An arginine on a helix of the target, a TIGR00725 family protein, places a positive charge beside a broad patch of isoleucines and valines. The starting design, a 91-residue minibinder, meets it with an aspartate and covers the patch with helices 1 and 3. All structures and binding outcomes here are predicted by computation, and none is measured.

Target sequence: MAQIAVCGPSECTPEEAEAAREVGRLLAERGAVVLCGGYGGVMAAAAAGARAAGGIVVGILSGRDRTGANPHLTVAIPTGMGEARNAIIVRAADAVIVVGGSWGTLSELALARRGGTPVVTLGGWRVLDSSGRPVPGLLAAADPAEAVRLALAGRPDG

Starting design: GKKAKKKRKLIIKTVAKIILSVIFDRPVSEFDGEFEFKPKDDEDDEEEEEIFKKVNKIYKELEEIAEKDDEDEESDEKLQKLFEKLFSLLN

A model of the two together, with the target as the first chain:
């Protein structure tokens, strides 16, 4: 059973929310467990999409209790670690799908890549080295279906 | 029913794998075992073995609740407390 983290801004555009919702739905249809930070924006949209398809959503929360958690989580795990919990999210994932961009989302992307976890990007920021070249190791997807396919690459179908 | 028990067991296993992955700083896929979590290496590591014993004890308690098929508020509260106990192993 694949565990796929879906990361993105806690305040996002309607387009980012729709993309995240579709990613969550497709992951759940493929039998994957969705992991997220458990709050608003991309996190809430992905959780909603997954739950609408009957999937399991695990939220790894920054606070000490479930205050502020979106209503779409199957399980909410308060860590009390603040943003340090991002390391938990990405370590728990077989792959990370990043929808959109923010500084918080960039930190999750970086933690995942440093730990060898595959990262698929769907929109958002481009990361360049000092020579202006894209950093290696990010799999850019054009749409939610491709993002899910890339994140699940090498996993058995059901 | 059977689907509810299966979903509950999957949630429990997912949470346990998250905790193990974080404690040992290893990819979650290293903990995809079907029935019992065990150390990766065959060489003895008493600290690692003790952590697995604690996780497996809590995991067994969680499974017992899932087997009763008691989908009520009391059972959900027991599961949540056990998840919190399991997560406390990170401290």
């Amino acid at each position: 059973m694949a565990q796929i983290a879906v990361c993105g801004p806690s305040e996002c555009t309607p387009e980012e929310a729709e993309a995240a919702r579709e990613v969550g739905r497709l992951l759940a249809e493929r039998g994957a467990v969705v992991l997220c930070g458990g709050y608003g924006g991309v996190m809430a949209a992905a959780a909603a999409g997954a739950r609408a398809a009957g999937g399991i959503v695990v939220g790894i929360l920054s606070g000490r209790d479930r205050t502020g958690a979106n209503p779409h989580l199957t399980v909410a795990i308060p860590t009390g670690m603040g943003e340090a919990r991002n390391a938990i999210i990405v370590r728990a994932a077989d792959a990370v799908i990043v929808v959109g961009g923010s500084w918080g989302t960039l930190s999750e992307l970086a933690l995942a890549r440093r730990g060898g976890t595959p990262v698929v990007t769907l929109g958002g920021w481009r990361v360049l080295d000092s020579s202006g070249r894209p950093v290696p190791g990010l799999l850019a997807a054009a749409d939610p279906a491709e993002a899910v396919r890339l994140a699940l690459a090498g996993r058995p179908d059901g | 029913g059977k689907k509810a028990k299966k979903k509950r067991k999957l949630i429990i296993k997912t949470v346990a794998k998250i905790i193990l992955s974080v404690i040992f700083d290893r990819p979650v896929s290293e903990f995809d075992g079907e029935f019992e979590f065990k150390p990766k290496d065959d060489e003895d590591d008493e600290e690692e073995e003790e952590i697995f014993k604690k996780v497996n004890k809590i995991y067994k308690e969680l499974e017992e609740i899932a087997e009763k098929d008691d989908e009520d508020e009391e059972s959900d509260e027991k599961l949540q407390k056990l998840f919190e106990k399991l997560f406390s192993l990170l401290n």

Each candidate alters the parent sequence, meaning the best design so far. Changed residues always belong to the binder.

Here's my read on p.Ile11Asp, p.Thr14Ser and p.Phe87Gln: probably a large loss in predicted affinity. In the parent sequence, Ile11 on helix 1 rests against target Ile56, Thr74 and Val75, while Phe87 on helix 3 covers target Ile77, Thr79 and Ile88. Thr14 only grazes the surface. The candidate has no reliable placement, plausibly because two hydrophobic contacts become charged or polar.

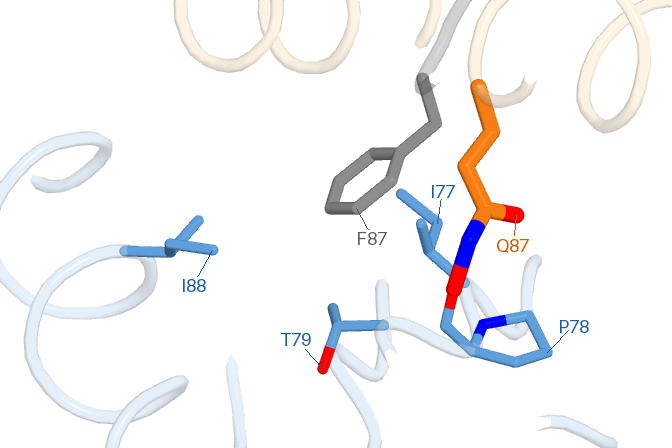
The change p.Phe87Gln near target Ile77, Thr79 and Ile88, with the old side chain gray, the new one orange and target residues blue. Only one of the repeated predictions is pictured each time, with dashes for its possible hydrogen bonds; a bond that most other predictions lack is treated as absent in the text.

If p.Val15Leu, p.Ile18Met and p.Asp25Asn are made, the binder is predicted to bind worse. On helix 1, Val15 touches target Ile77, and Ile18 meets target Ile60 and Ala92. Loop residue Asp25 forms a salt bridge with target Arg91, which neutral asparagine cannot keep. The new pose is uncertain, so either packing or charge could be responsible.

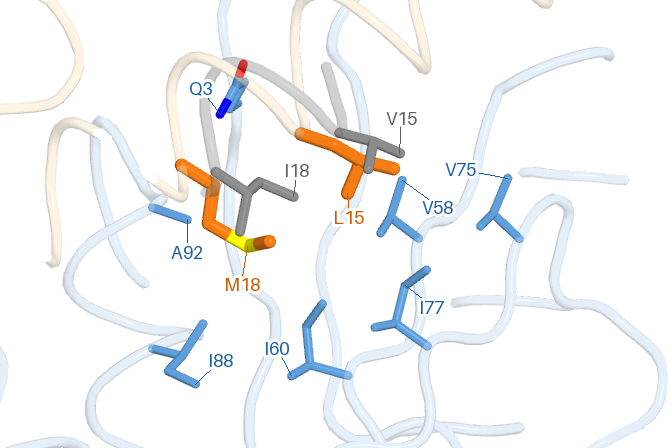
The changes p.Ile18Met and p.Val15Leu near target Ile60, Ile77 and Ala92.

By the model's reckoning, the candidate with p.Ile18Leu, p.Asp25Glu, p.Phe83Tyr and p.Phe87Tyr is a much weaker binder than the parent sequence. These changes look conservative, yet no convincing complex emerges. Phe83 lies on target Val75 and Phe87 on a mostly nonpolar surface, where added hydroxyls may lack hydrogen-bond partners.

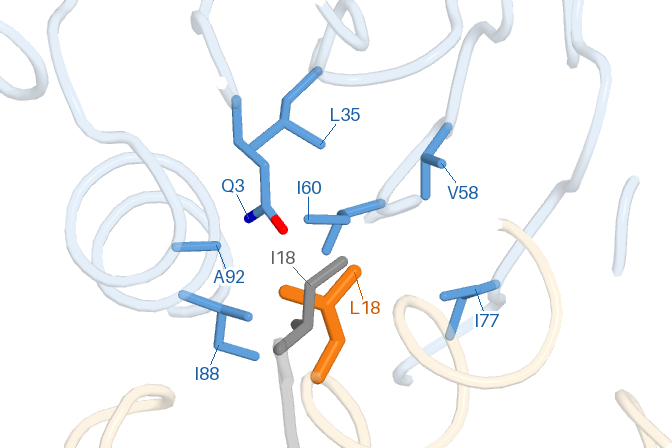
The change p.Ile18Leu near target Ile60, Ile88 and Ala92.

Given p.Leu10Trp, p.Ile11Leu and p.Gln80Ile, the candidate is expected to fall far short of the parent sequence. Leu10 and Ile11 both lean on target Ile56, while Gln80 on helix 3 brushes target Arg66 and Ala76. A bulky indole beside a differently branched neighbour may fit poorly, although there is no dependable pose to check.

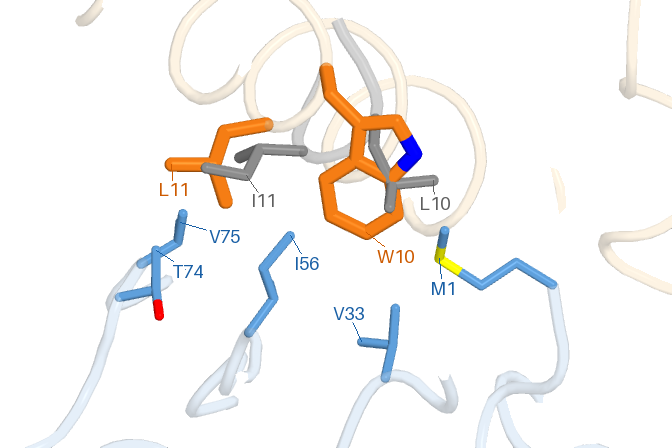
The changes p.Ile11Leu and p.Leu10Trp near target Met1, Ile56 and Val75.

My read on p.Lys17Leu, p.Pro27His and p.Ser29Gly is a steep drop in predicted affinity. Leucine cannot make the hydrogen bond from Lys17 to target Gln3. Pro27 and Ser29 hardly reach the target, but losing a proline and adding a glycine could loosen their loop and strand. The candidate's position on the target is unresolved.

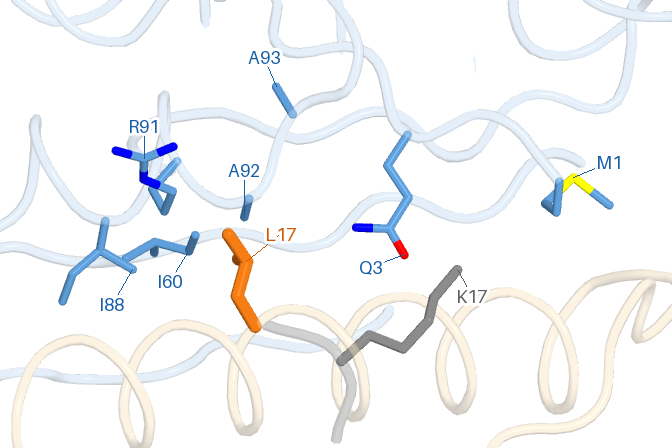
The change p.Lys17Leu, laid onto the earlier design's pose, near target Met1, Gln3 and Ala92.

With p.Leu10Lys and p.Lys17Leu, the binder is predicted to bind better. Lys10 keeps leucine's contacts with target Met1 and Ile56 and adds a hydrogen bond to the backbone of target Gly31. Lysine can do both because its amine tips a hydrocarbon stem. Leu17 gives up the bond to target Gln3, while binder Phe87 gains target Ile60. Neither change is tested alone, and both enter the parent sequence.

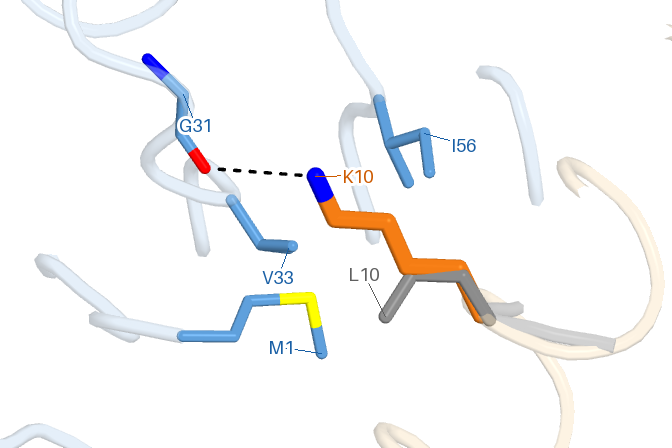
The change p.Leu10Lys near target Met1, Gly31 and Ile56.

The model rates the candidate with p.Ile11Phe, p.Thr14Leu and p.Phe87Val a far weaker binder than the parent sequence, and cannot place it reliably. Larger side chains may crowd target Ile56 and Gln3, where Ile11 and Thr14 sit. Valine is also probably too short to replace Phe87 against target Ile60 and Ile77.

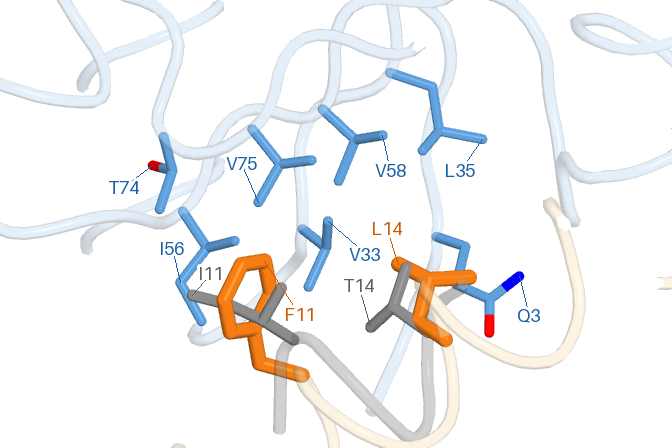
The changes p.Ile11Phe and p.Thr14Leu near target Gln3, Ile56 and Val75.

Given p.Leu17Arg, p.Val28Pro and p.Glu47Lys, the candidate is expected to surpass the parent sequence by a wide margin. Arg17 lies along target Gln3 and hydrogen-bonds to the backbone of target Met1. On strand 1, Pro28 extends valine's contact with target Ala92 to Gln3, Ala93 and Asp94. Binder Ser29 gains a backbone hydrogen bond to target Asp94, while binder Asp25 loses one to target Arg91. Lys47 on helix 2 makes no lasting contact, so the other two changes are likelier contributors. All three are carried forward.

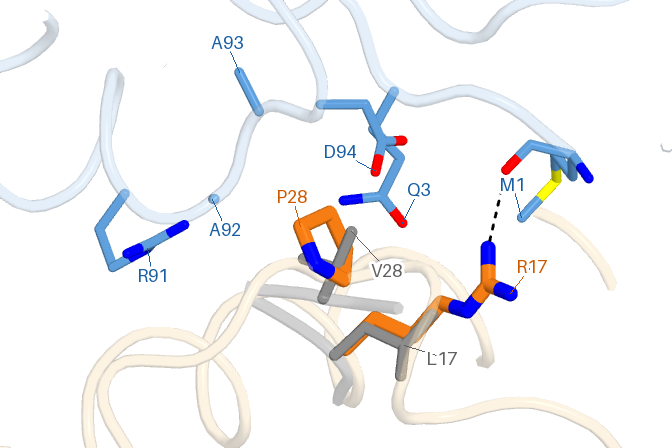
The changes p.Val28Pro and p.Leu17Arg near target Met1, Gln3, Ala92 and Asp94.

Here's my read on p.Thr14Ile, p.Arg17Lys and p.Phe83Tyr: probably no real difference in predicted affinity. Ile14 trades target Gln3 for Met1, Val33 and Ile56, Lys17 reproduces arginine's contacts, and Tyr83 adds target Ile77. Binder Lys7 and Lys10 lose some packing, which may offset the gains. The parent sequence stays.

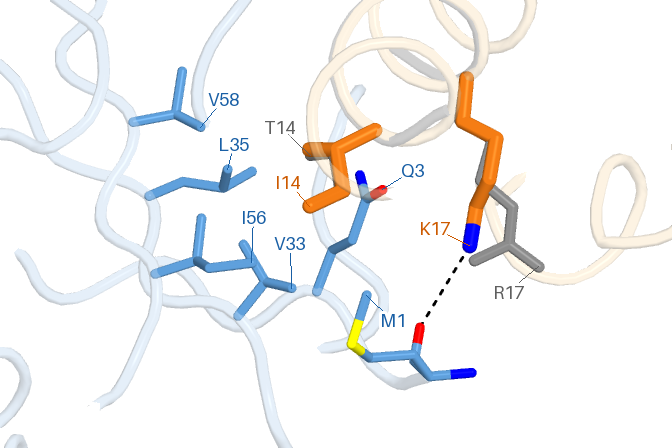
The changes p.Thr14Ile and p.Arg17Lys near target Met1, Gln3 and Val33.

If p.Lys10Arg, p.Arg17Val, p.Gln80Met and p.Phe87Asn are made, predicted binding is much worse, with no trustworthy pose. The Val17 and Met80 side chains cannot replace the hydrogen bonds to the target backbone at Met1 and Ala76. Small, polar Asn87 also seems a poor substitute for a ring covering target Ile60, Ile77 and Thr79.

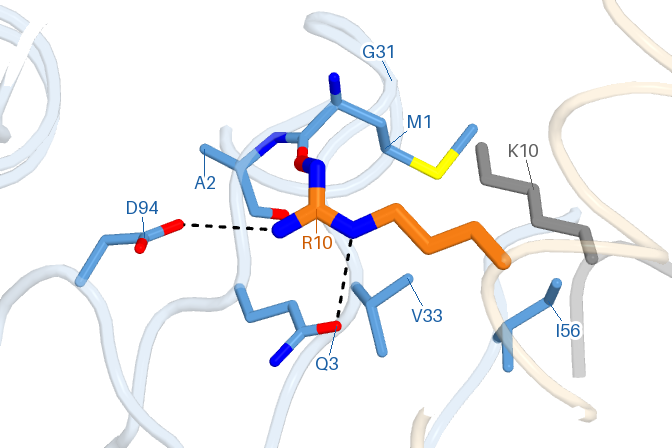
The change p.Lys10Arg near target Met1, Gly31 and Ile56.

By the model's reckoning, p.Lys7Arg, p.Lys10Ala, p.Arg26Tyr and p.Pro28Val give a stronger binder than the parent sequence. Arg7 on helix 1 remains near the like charge of target Arg51, but now hydrogen-bonds to the backbone of target Gly54 and Gly55, a job suited to arginine's several donors. Ala10 retains only target Met1, and Tyr26 and Val28 have no persistent partner.

The binder also shifts. Its Val15 gains target Val58 and Val75, its Ile18 swaps target Ile60 for Ile77, and its Arg17 and Ser29 lose their hydrogen bonds. The benefit may come from this new seating as a whole. All four changes join the parent sequence.

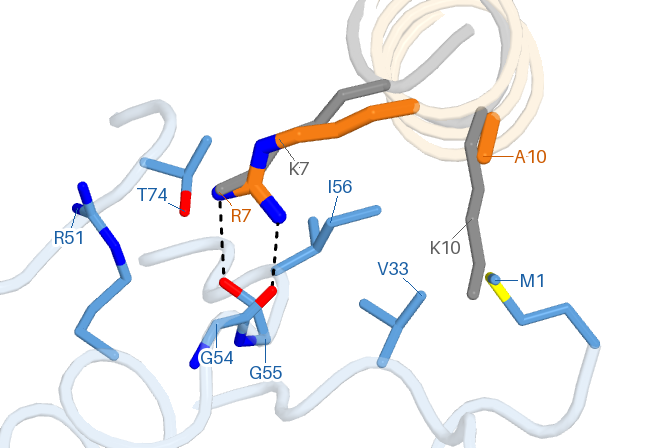
The changes p.Lys7Arg and p.Lys10Ala near target Met1, Arg51, Gly54 and Gly55.

Given p.Ile18Trp, p.Ile23Arg, p.Glu77Tyr and p.Gln80Lys, expected binding falls far below that of the parent sequence. No clear pose forms, but chemistry suggests reasons. Trp18 adds bulk against target Ile77 and Ala92, and Arg23 brings charge to target Ile88. On helix 3, Tyr77 removes a salt bridge to target Arg66, while Lys80 puts a like charge beside it.

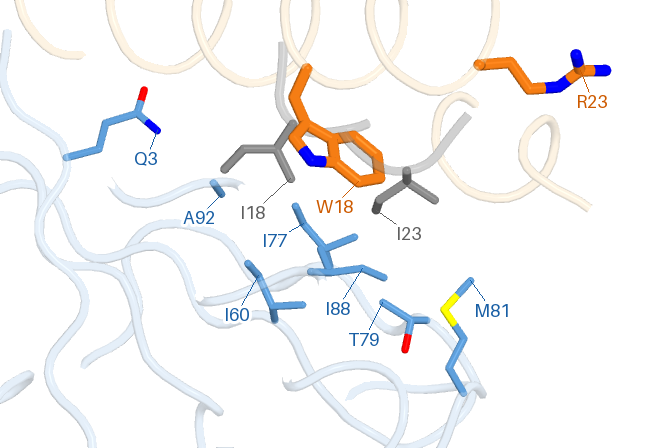
The changes p.Ile18Trp and p.Ile23Arg, laid onto the earlier design's pose, near target Ile77, Ile88 and Ala92.

I read p.Thr14Ile with p.Val15Leu as a large loss in predicted affinity. Ile14 moves from target Gln3 to Val33, and Leu15 keeps valine's partners, target Val58, Val75 and Ile77. These contacts do not explain the drop. Ile14 appears in an earlier neutral candidate, which casts suspicion on Leu15, although the surrounding sequence differs.

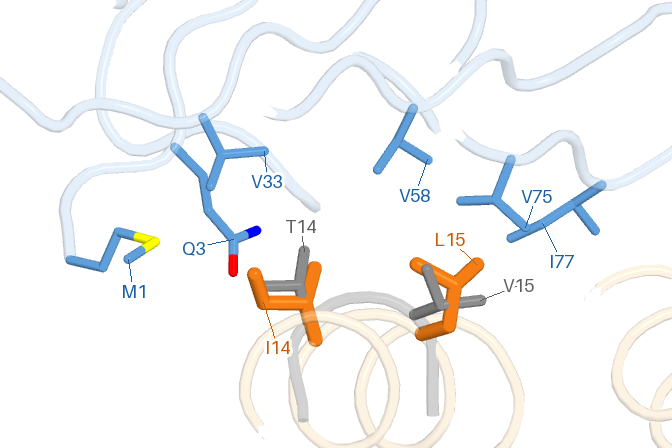
The changes p.Val15Leu and p.Thr14Ile near target Val33, Val58, Val75 and Ile77.

If p.Thr14Ile and p.Val15Leu are made along with p.Ile19Val and p.Phe35Glu, the binder is predicted to bind worse than the parent sequence. Ile14 reaches target Val33 and Ile56, but Leu15 holds only target Ile77, which the shorter Val19 lets go. Position 35 on strand 2 has no stable contact either way. Binder Arg7 loses its bonds to the target glycines, suggesting that helix 1 sits less well despite new packing elsewhere.

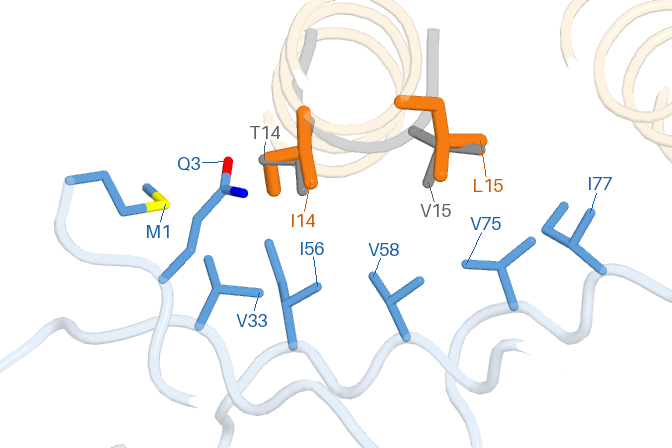
The changes p.Thr14Ile and p.Val15Leu near target Val33, Ile56 and Ile77.

The model reckons the candidate with p.Ser21Thr, p.Val28Pro and p.Asp32Glu a weaker binder than the parent sequence. Thr21 skims target Arg91, positions 28 and 32 remain without steady partners, and binder Phe87 gains target Met81. Nothing here accounts for the loss. Pro28 does not recover its earlier contacts, a reminder that a residue's role can depend on the pose.

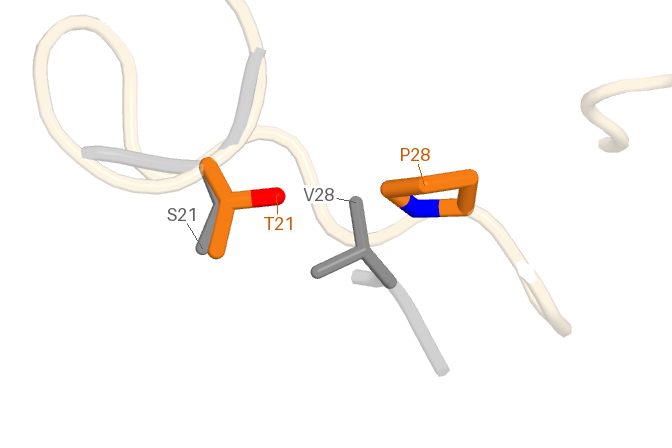
The changes p.Ser21Thr and p.Val28Pro, with no target residue close enough to draw.

Given p.Ile11Trp, p.Asp25Glu, p.Gln80Met and p.Glu84Gln, the candidate is expected to trail the parent sequence badly, and its placement is uncertain. Tryptophan may overfill the space Ile11 occupies against target Ile56 and Thr74. Met80 lacks glutamine's donor for the backbone of target Ala76, and Gln84 lacks the charge that pairs with target Arg66. Asp25 has only a marginal contact to lose.

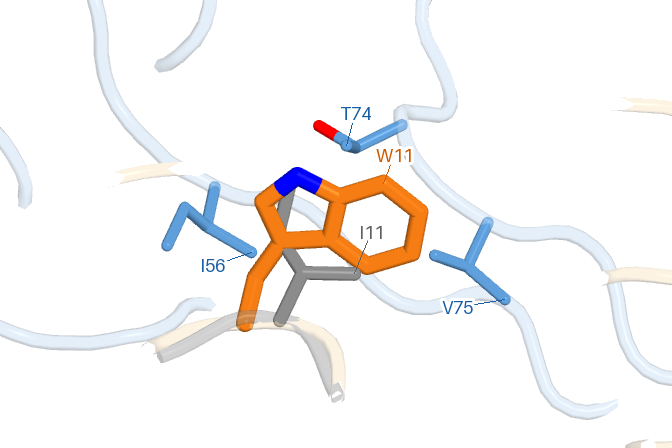
The change p.Ile11Trp near target Ile56, Thr74 and Val75.

The best design overall carries p.Lys7Arg, p.Leu10Ala, p.Lys17Arg, p.Arg26Tyr and p.Glu47Lys relative to the start, with position 28 back at valine. It is predicted to bind far better than the starting design, and its interface is modelled with confidence.

Final design: GKKAKKRRKAIIKTVARIILSVIFDYPVSEFDGEFEFKPKDDEDDEKEEEIFKKVNKIYKELEEIAEKDDEDEESDEKLQKLFEKLFSLLN

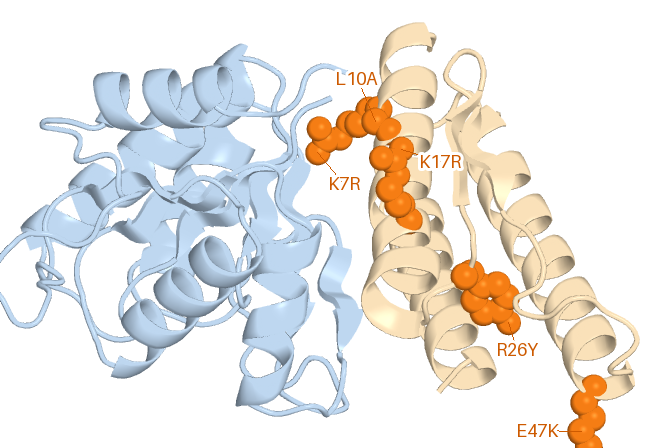
The whole final complex, with the target pale blue, the binder pale orange and side chains that differ from the start as orange spheres.

Against this target, the predictions favor a hydrophobic face of closely fitted side chains. Binder Ile11, Val15, Ile18 and Ile19 cover the target's strands around Ile56, Val58, Val75 and Ile77. Binder Val22 and Ile23 meet target Ile88, while Phe83 and Phe87 add aromatic cover from helix 3. Around that core, they favor polar partners: arginine at binder position 7 for the backbone of target Gly54 and Gly55, glutamine at 80 for the backbone of target Ala76, and glutamates at 77 and 84 for target Arg66.

Binder positions 10 and 17 accept varied side chains. By contrast, every candidate altering 11, 15, 18 or 87 fares worse, though always with other changes present, so no single change is proven at fault. The predictions argue against adding bulk or polarity to that core, against assuming leucine can replace its isoleucines and valines, and against removing the acidic partners of target Arg66.